# Substitutions in a minibinder against a BLUF domain-containing protein

The target is a BLUF domain-containing protein from Paracoccaceae.

Target sequence: MPNRSGAISLVEFSYVSEATSELPPSALLRLEAQARRFNLEHGLTGELRFDGRSFTQVLEGCWSAIMPLSARILTDRRHGSISISAFRPILARRFTTWSSVGFGVGEAAALRSAGAAGNLRFLPLVPCLPLEADAEDARDTVRATT

Starting binder sequence: SEEKELLKEIKEMIKIAKERLKDVIKDKEAKKLLKKASDEIIKVFKAYVKLKEKKDEKKAAKKYEKLPKAIFSFLQLVIKISNKNNKQ

Every structure and every verdict on binding here comes from computation, and none from measurement.

## Step 1: P68M + S82M

What do two methionines in the binder's third helix do?

Prediction: The design ranks higher and becomes the parent sequence. Binder Met68 keeps the proline's contact with target Pro89 and trades target Trp63 for Phe87. Binder Ser82 only grazes target Leu74, whereas Met82 rests against target Thr75. Longer nonpolar side chains plausibly cover this surface better, though neither substitution can be credited alone.

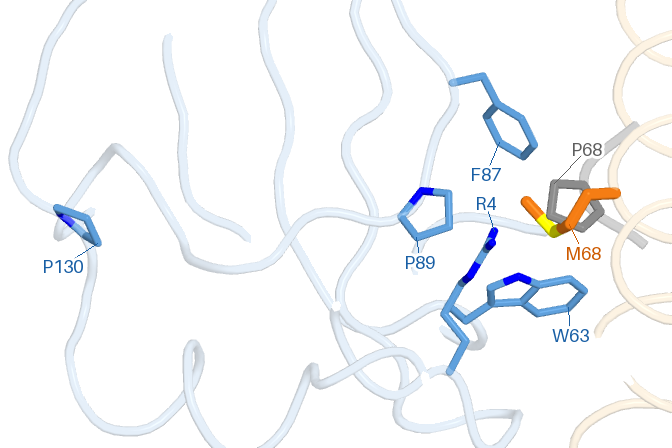
P68M near target Trp63, Phe87 and Pro89, with the old side chain gray, the new one orange and target residues blue. Dashes in these pictures mark polar contacts in a single prediction; the text goes by what most predictions agree on, which may be fewer bonds.

## Step 2: M68N + F72K + N83Q

How does the third helix take these polar substitutions?

Prediction: The ranking is about the same, so the parent sequence stays. The binder shifts, and its Asn68 meets target Trp63 and Pro89. Binder Lys72 keeps target Phe87 but loses Ile84, while binder Gln83 gives up the asparagine's hydrogen bonds to the backbone of target Ser81 and Ile82. Those contacts appear dispensable in this combination.

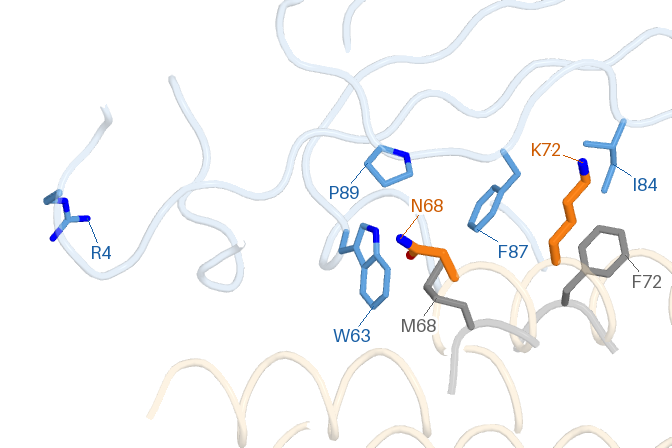
M68N and F72K near target Trp63, Ile84, Phe87 and Pro89.

## Step 3: Q76K

Does a positive charge at binder position 76 matter?

Prediction: The design holds level and is not kept. Binder Gln76 only brushes target Ile84, and the lysine finds no lasting partner, so little seems to be at stake.

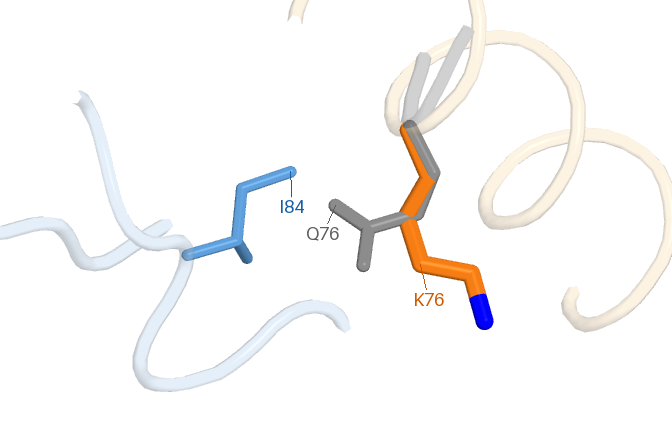
Q76K beside target Ile84.

## Step 4: I10K + I16E

What if two isoleucines in the binder's first helix become charged?

Prediction: This design ranks far lower. The binder moves, and its Lys10 still touches target Trp63 while adding a hydrogen bond to target Ser64. Binder Glu16, however, loses the isoleucine's hold on target Pro68, Ala71 and Arg72. That lost nonpolar packing is a likely cause, but the lysine may also contribute.

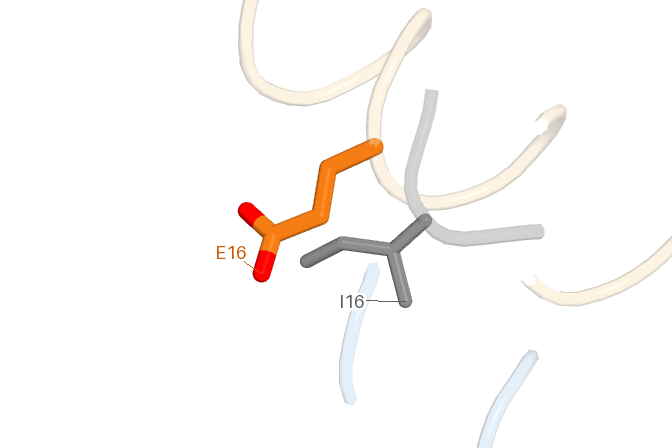
I16E, with the old binder overlaid on the new pose and no target residue near enough to draw.

## Step 5: R20Q

What comes of glutamine at position 20 of the first helix?

Prediction: The rank is essentially unchanged, and the parent sequence remains. Binder Arg20 hydrogen-bonds to target Thr75 but sits near the like charge of target Arg72. Glutamine removes both features and still leans on Thr75. The loss and the relief may cancel, or both may be minor.

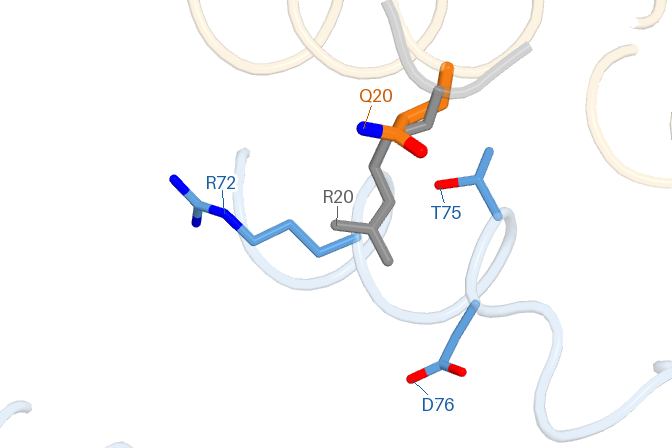
R20Q near target Arg72, Thr75 and Asp76.

## Step 6: E2Q + M82Y

How do an amide near the binder's N terminus and a ring at position 82 fare?

Prediction: They rank alongside the parent sequence and are left behind. Binder Gln2 hydrogen-bonds to the backbone of target Gly6, where the glutamate has no partner. Binder Tyr82 keeps target Thr75, adds target Ile82 and bonds to the backbone of target Asp76 and Arg77. Extra contacts do not guarantee a predicted gain.

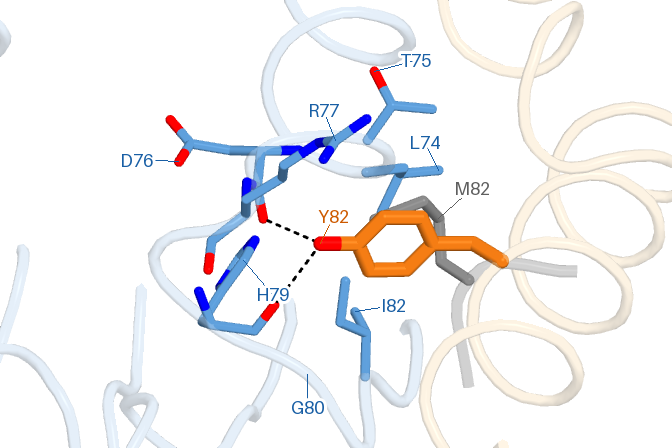
M82Y among target Thr75, Asp76, Arg77 and Ile82.

## Step 7: M13E

What does glutamate do at position 13 of the first helix?

Prediction: The result is a far lower rank. Binder Met13 lies against target Met67, while Glu13 meets target Pro68 in a shifted pose. Binder Glu9 and Ile16 both lose target Pro68. A carboxylate is costly to bury against nonpolar residues, which probably explains why this single substitution unsettles the helix.

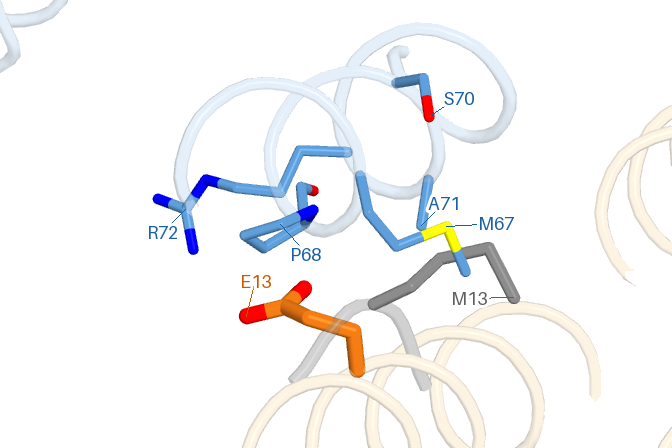
M13E near target Met67, Pro68 and Ala71.

## Step 8: L21F + D23Q + E65K

What follows from two substitutions late in the first helix and a charge reversal in the third?

Prediction: Together they rank lower. Binder Phe21 loses the leucine's contact with target Thr75, binder Gln23 just skims target Arg77, and binder position 65 holds no persistent contact either way. Binder Ile10 also leaves target Trp63. The lost packing may matter, but the three effects cannot be separated.

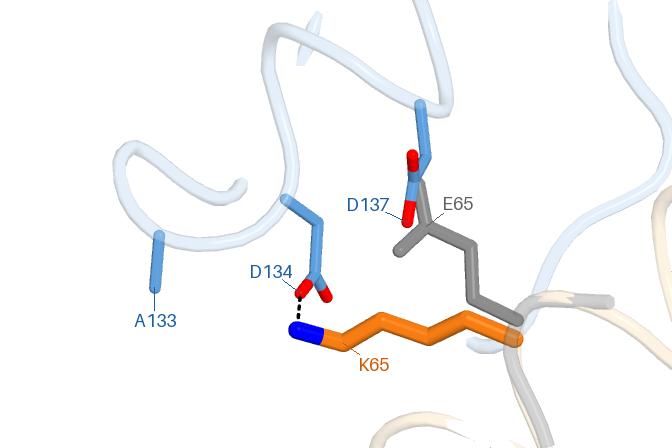
E65K near target Ala133, Asp134 and Asp137, with the old binder overlaid on the new pose.

## Step 9: E9Q + M82I + N86Q

Do fairly conservative swaps in the first helix, third helix and tail add up to anything?

Prediction: The design ties with the parent sequence, which stays. Binder Gln9 keeps target Ser64 but loses target Pro68, and binder position 86 stays at the fringe, near target Gly80. Binder Ile82 covers target Thr75 as methionine and tyrosine do, suggesting that this position accepts varied shapes.

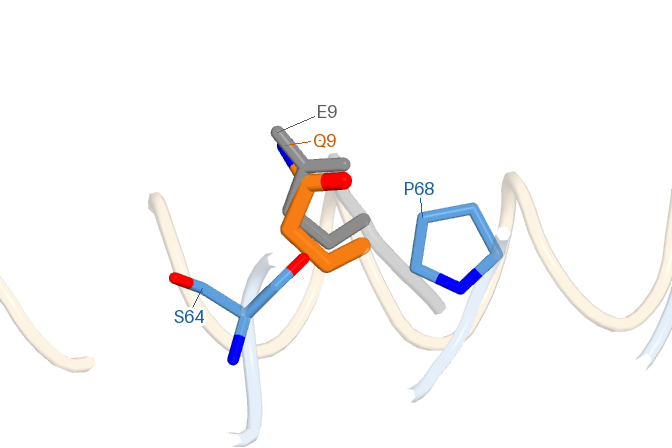
E9Q beside target Ser64 and Pro68.

## Step 10: A17H + R20E + Y64A

How does the binder respond to a larger residue at 17, a reversed charge at 20 and a smaller residue at 64?

Prediction: It ranks far lower. Binder His17 presses against target Ala71 and Leu74, and binder Glu20 forms a salt bridge with target Arg77. Binder Ala64 touches target Ile8 but lacks the tyrosine's hydrogen bond to target Trp63. As the pose changes, binder Met13 loses target Met67, and binder Ile16 loses target Pro68 and Arg72. Histidine may wedge the helices apart, though no substitution is isolated.

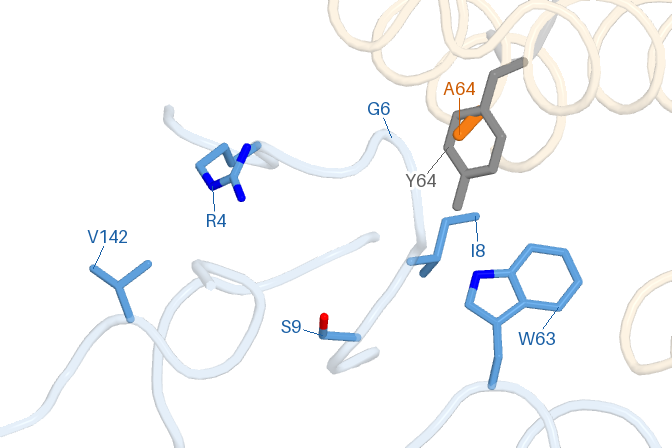
Y64A near target Ile8, Ser9 and Trp63.

## Step 11: K62F

What is the effect of phenylalanine at position 62 of the third helix?

Prediction: There is no real change in rank, and it is not adopted. Neither binder Lys62 nor Phe62 settles against the target, so the added nonpolar surface apparently goes unused.

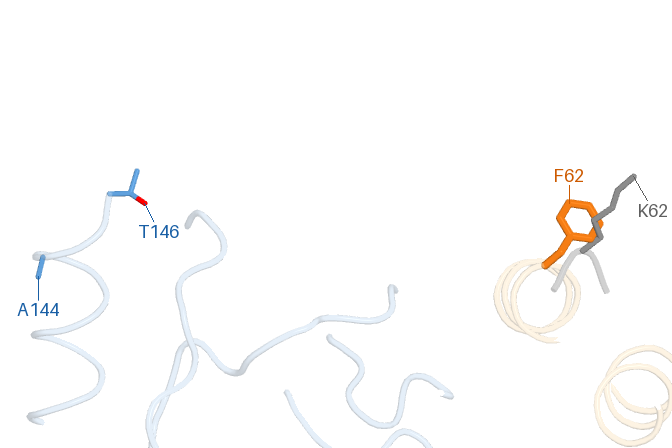
K62F near target Ala144 and Thr146.

## Step 12: I16L + R20Y + M68K

What happens with leucine and tyrosine in the first helix and lysine in the third?

Prediction: The combination ranks far lower. Its placement is too uncertain for new contacts to be read. In the parent sequence, Ile16 fits against target Pro68, Ala71 and Arg72, Arg20 meets target Thr75, and Met68 covers target Phe87 and Pro89. Altered branching, a bulky ring or a charge on a nonpolar patch could each interfere.

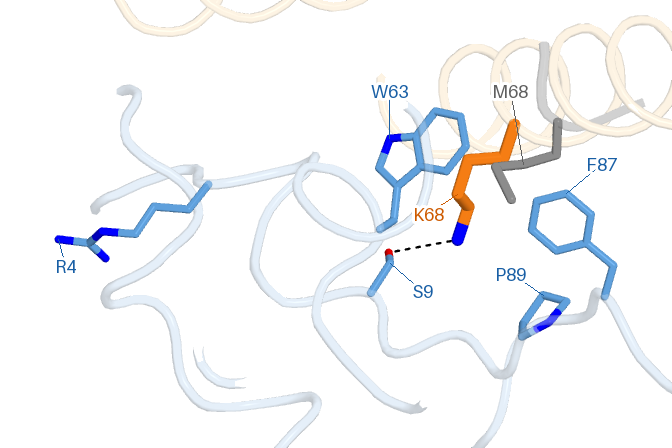
M68K near target Trp63, Phe87 and Pro89.

## Step 13: R20Y

How does that tyrosine fare alone?

Prediction: It ranks about even, leaving the parent sequence in place. Like glutamine, binder Tyr20 keeps touching target Thr75 without the hydrogen bond or the charge beside target Arg72. The previous drop therefore probably involves I16L, M68K or both.

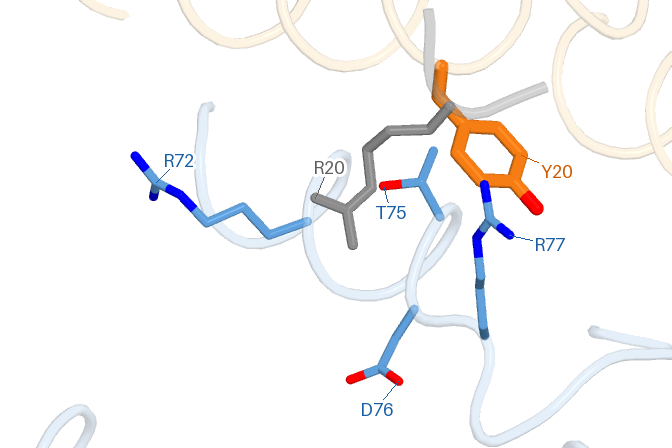
R20Y near target Arg72, Thr75 and Arg77.

## Step 14: F72W

What does a larger ring do at binder position 72?

Prediction: The ranking stays about level, and phenylalanine is retained. Binder Trp72 lies against the same strand residues, target Ile84 and Phe87. With lysine also tolerated in step 2, this position seems permissive.

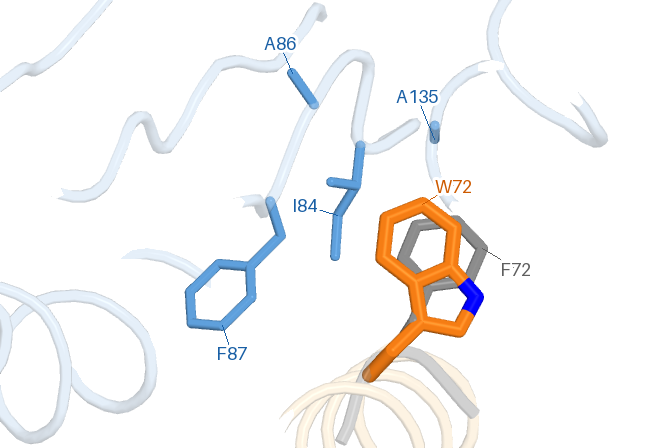
F72W beside target Ile84 and Phe87.

## Step 15: A17I + L75V

What if binder position 17 grows while position 75 shrinks?

Prediction: The pair ranks lower. Binder Ala17 lightly touches target Ala71 and Thr75, whereas Ile17 presses on target Ala71 and Leu74. Binder Val75 keeps target Leu74 and Phe87 but exchanges Ser70 for Ile84, and binder Met68 loses target Phe87. Both substitutions are nonpolar, so the trouble is probably one of shape, at either position.

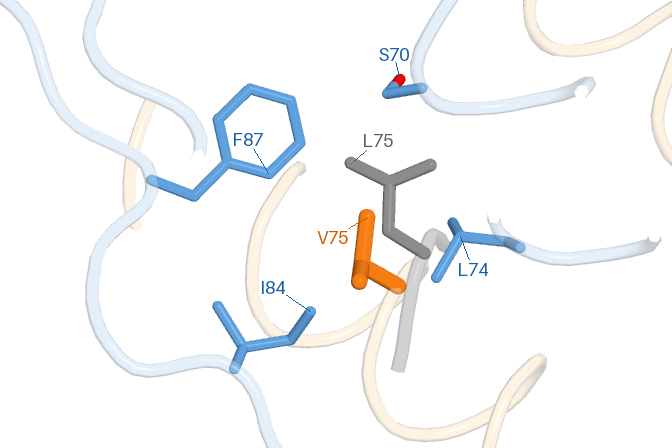
L75V among target Ser70, Leu74, Ile84 and Phe87.

## Step 16: L75D

How does aspartate fare at position 75 of the third helix?

Prediction: Its rank is far lower, and no reliable binding arrangement emerges. Binder Leu75 sits among target Ser70, Leu74 and Phe87, between a helix and a strand. Aspartate would likely strand a charge in this largely nonpolar spot.

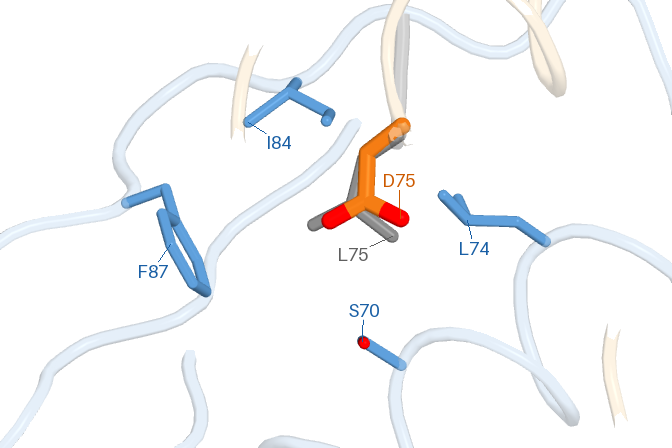
L75D near target Ser70, Leu74 and Phe87, with the variant overlaid on the earlier pose.

## Step 17: A61D

And what about aspartate at position 61 of the same helix?

Prediction: This one ranks higher and becomes the parent sequence. Neither binder Ala61 nor Asp61 has a lasting target contact. Elsewhere, binder Glu9 trades target Pro68 for Met67, and binder Arg20 comes to rest against target Arg72. The contacts do not explain the gain.

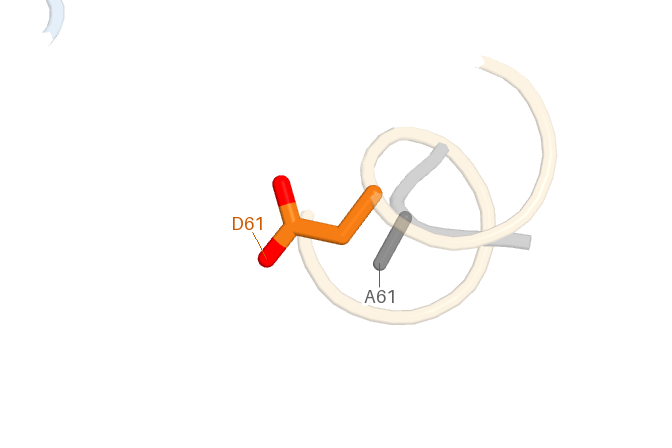
A61D, with the old binder overlaid on the new pose and no target residue near enough to draw.

## Step 18: E2H + Q76A

What do histidine near the binder's N terminus and alanine in its third helix bring?

Prediction: They bring a lower rank. Binder Glu2 touches target Ile8 in the current parent sequence, and His2 does not. Binder Ala76 drops a faint contact with target Ile84, as lysine does without penalty. Binder Glu9 also loses target Met67, and binder Tyr64 loses packing with target Trp63. These indirect losses may matter, but the cause is unclear.

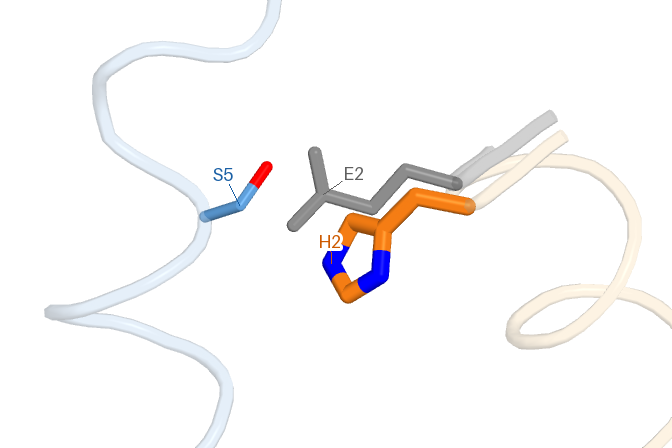
E2H near target Ser5, with the old binder overlaid on the new pose.

## Step 19: E2I + L6M + E9I

How do three nonpolar substitutions early in the first helix fare?

Prediction: The design ranks higher, and all three are kept. Binder Ile2 gives up target Ile8, and binder Met6 takes over the leucine's contact with target Trp63. Binder Ile9 keeps target Trp63, Ser64 and Met67 and adds target Pro68. Isoleucine plausibly suits this mostly nonpolar patch better than glutamate, though its share of the gain is not isolated.

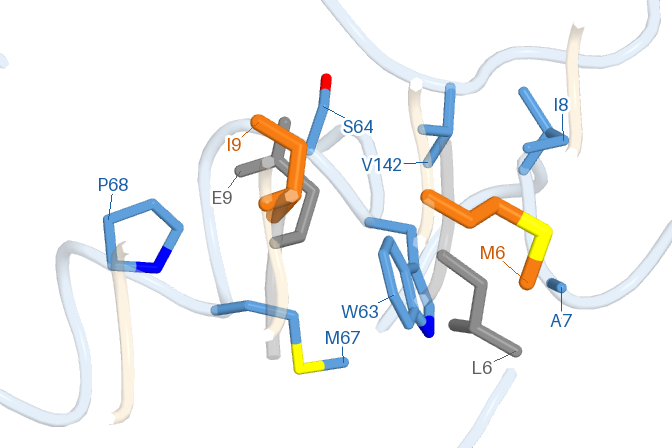
E9I and L6M near target Trp63, Ser64, Met67 and Pro68.

## The resulting design

The best design carries E2I + L6M + E9I + A61D + P68M + S82M. It ranks far higher than the start, and its interface is predicted with confidence.

Final binder sequence: SIEKEMLKIIKEMIKIAKERLKDVIKDKEAKKLLKKASDEIIKVFKAYVKLKEKKDEKKADKKYEKLMKAIFSFLQLVIKIMNKNNKQ

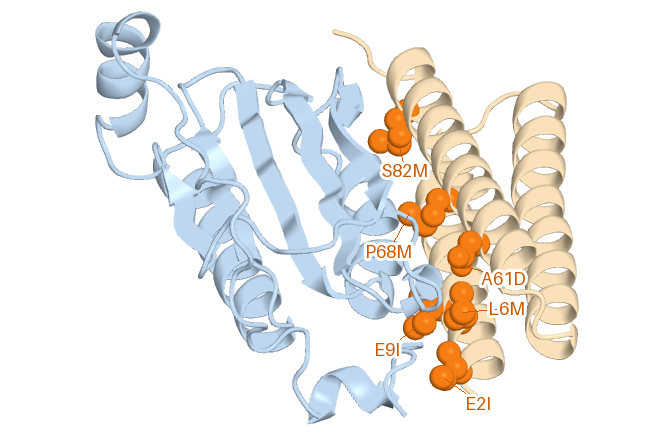
The whole final complex, with the target pale blue, the binder pale orange and side chains that differ from the start as orange spheres.

## What this target wants from a binder

The predictions favor nonpolar side chains along the target's helical surface from Trp63 to Thr75. In the binder's first helix, Met6 and Ile10 meet target Trp63, Ile9 spans target Trp63 to Pro68, Met13 covers target Met67, and Ile16 fits against target Pro68, Ala71 and Arg72.

The binder's third helix extends this cover to the neighboring strands. Its Tyr64 rests against target Trp63 and Pro89, Met68 and Ile71 against target Met67 and Phe87, Leu75 against target Leu74 and Phe87, and Ile79 against target Leu74, Ile82 and Ile84. Binder positions 20, 72 and 82 accept varied side chains, and Asp61 helps the predicted binding for reasons the contacts do not reveal.

The clearest thing to avoid is a negative charge at binder position 13 or 75. Combined substitutions also argue, less directly, against charges at 10, 16 and 68, against enlarging Ala17 and against shrinking Tyr64 or Leu75. Added hydrogen bonds and salt bridges bring no predicted rescue in the designs that lose the central nonpolar packing.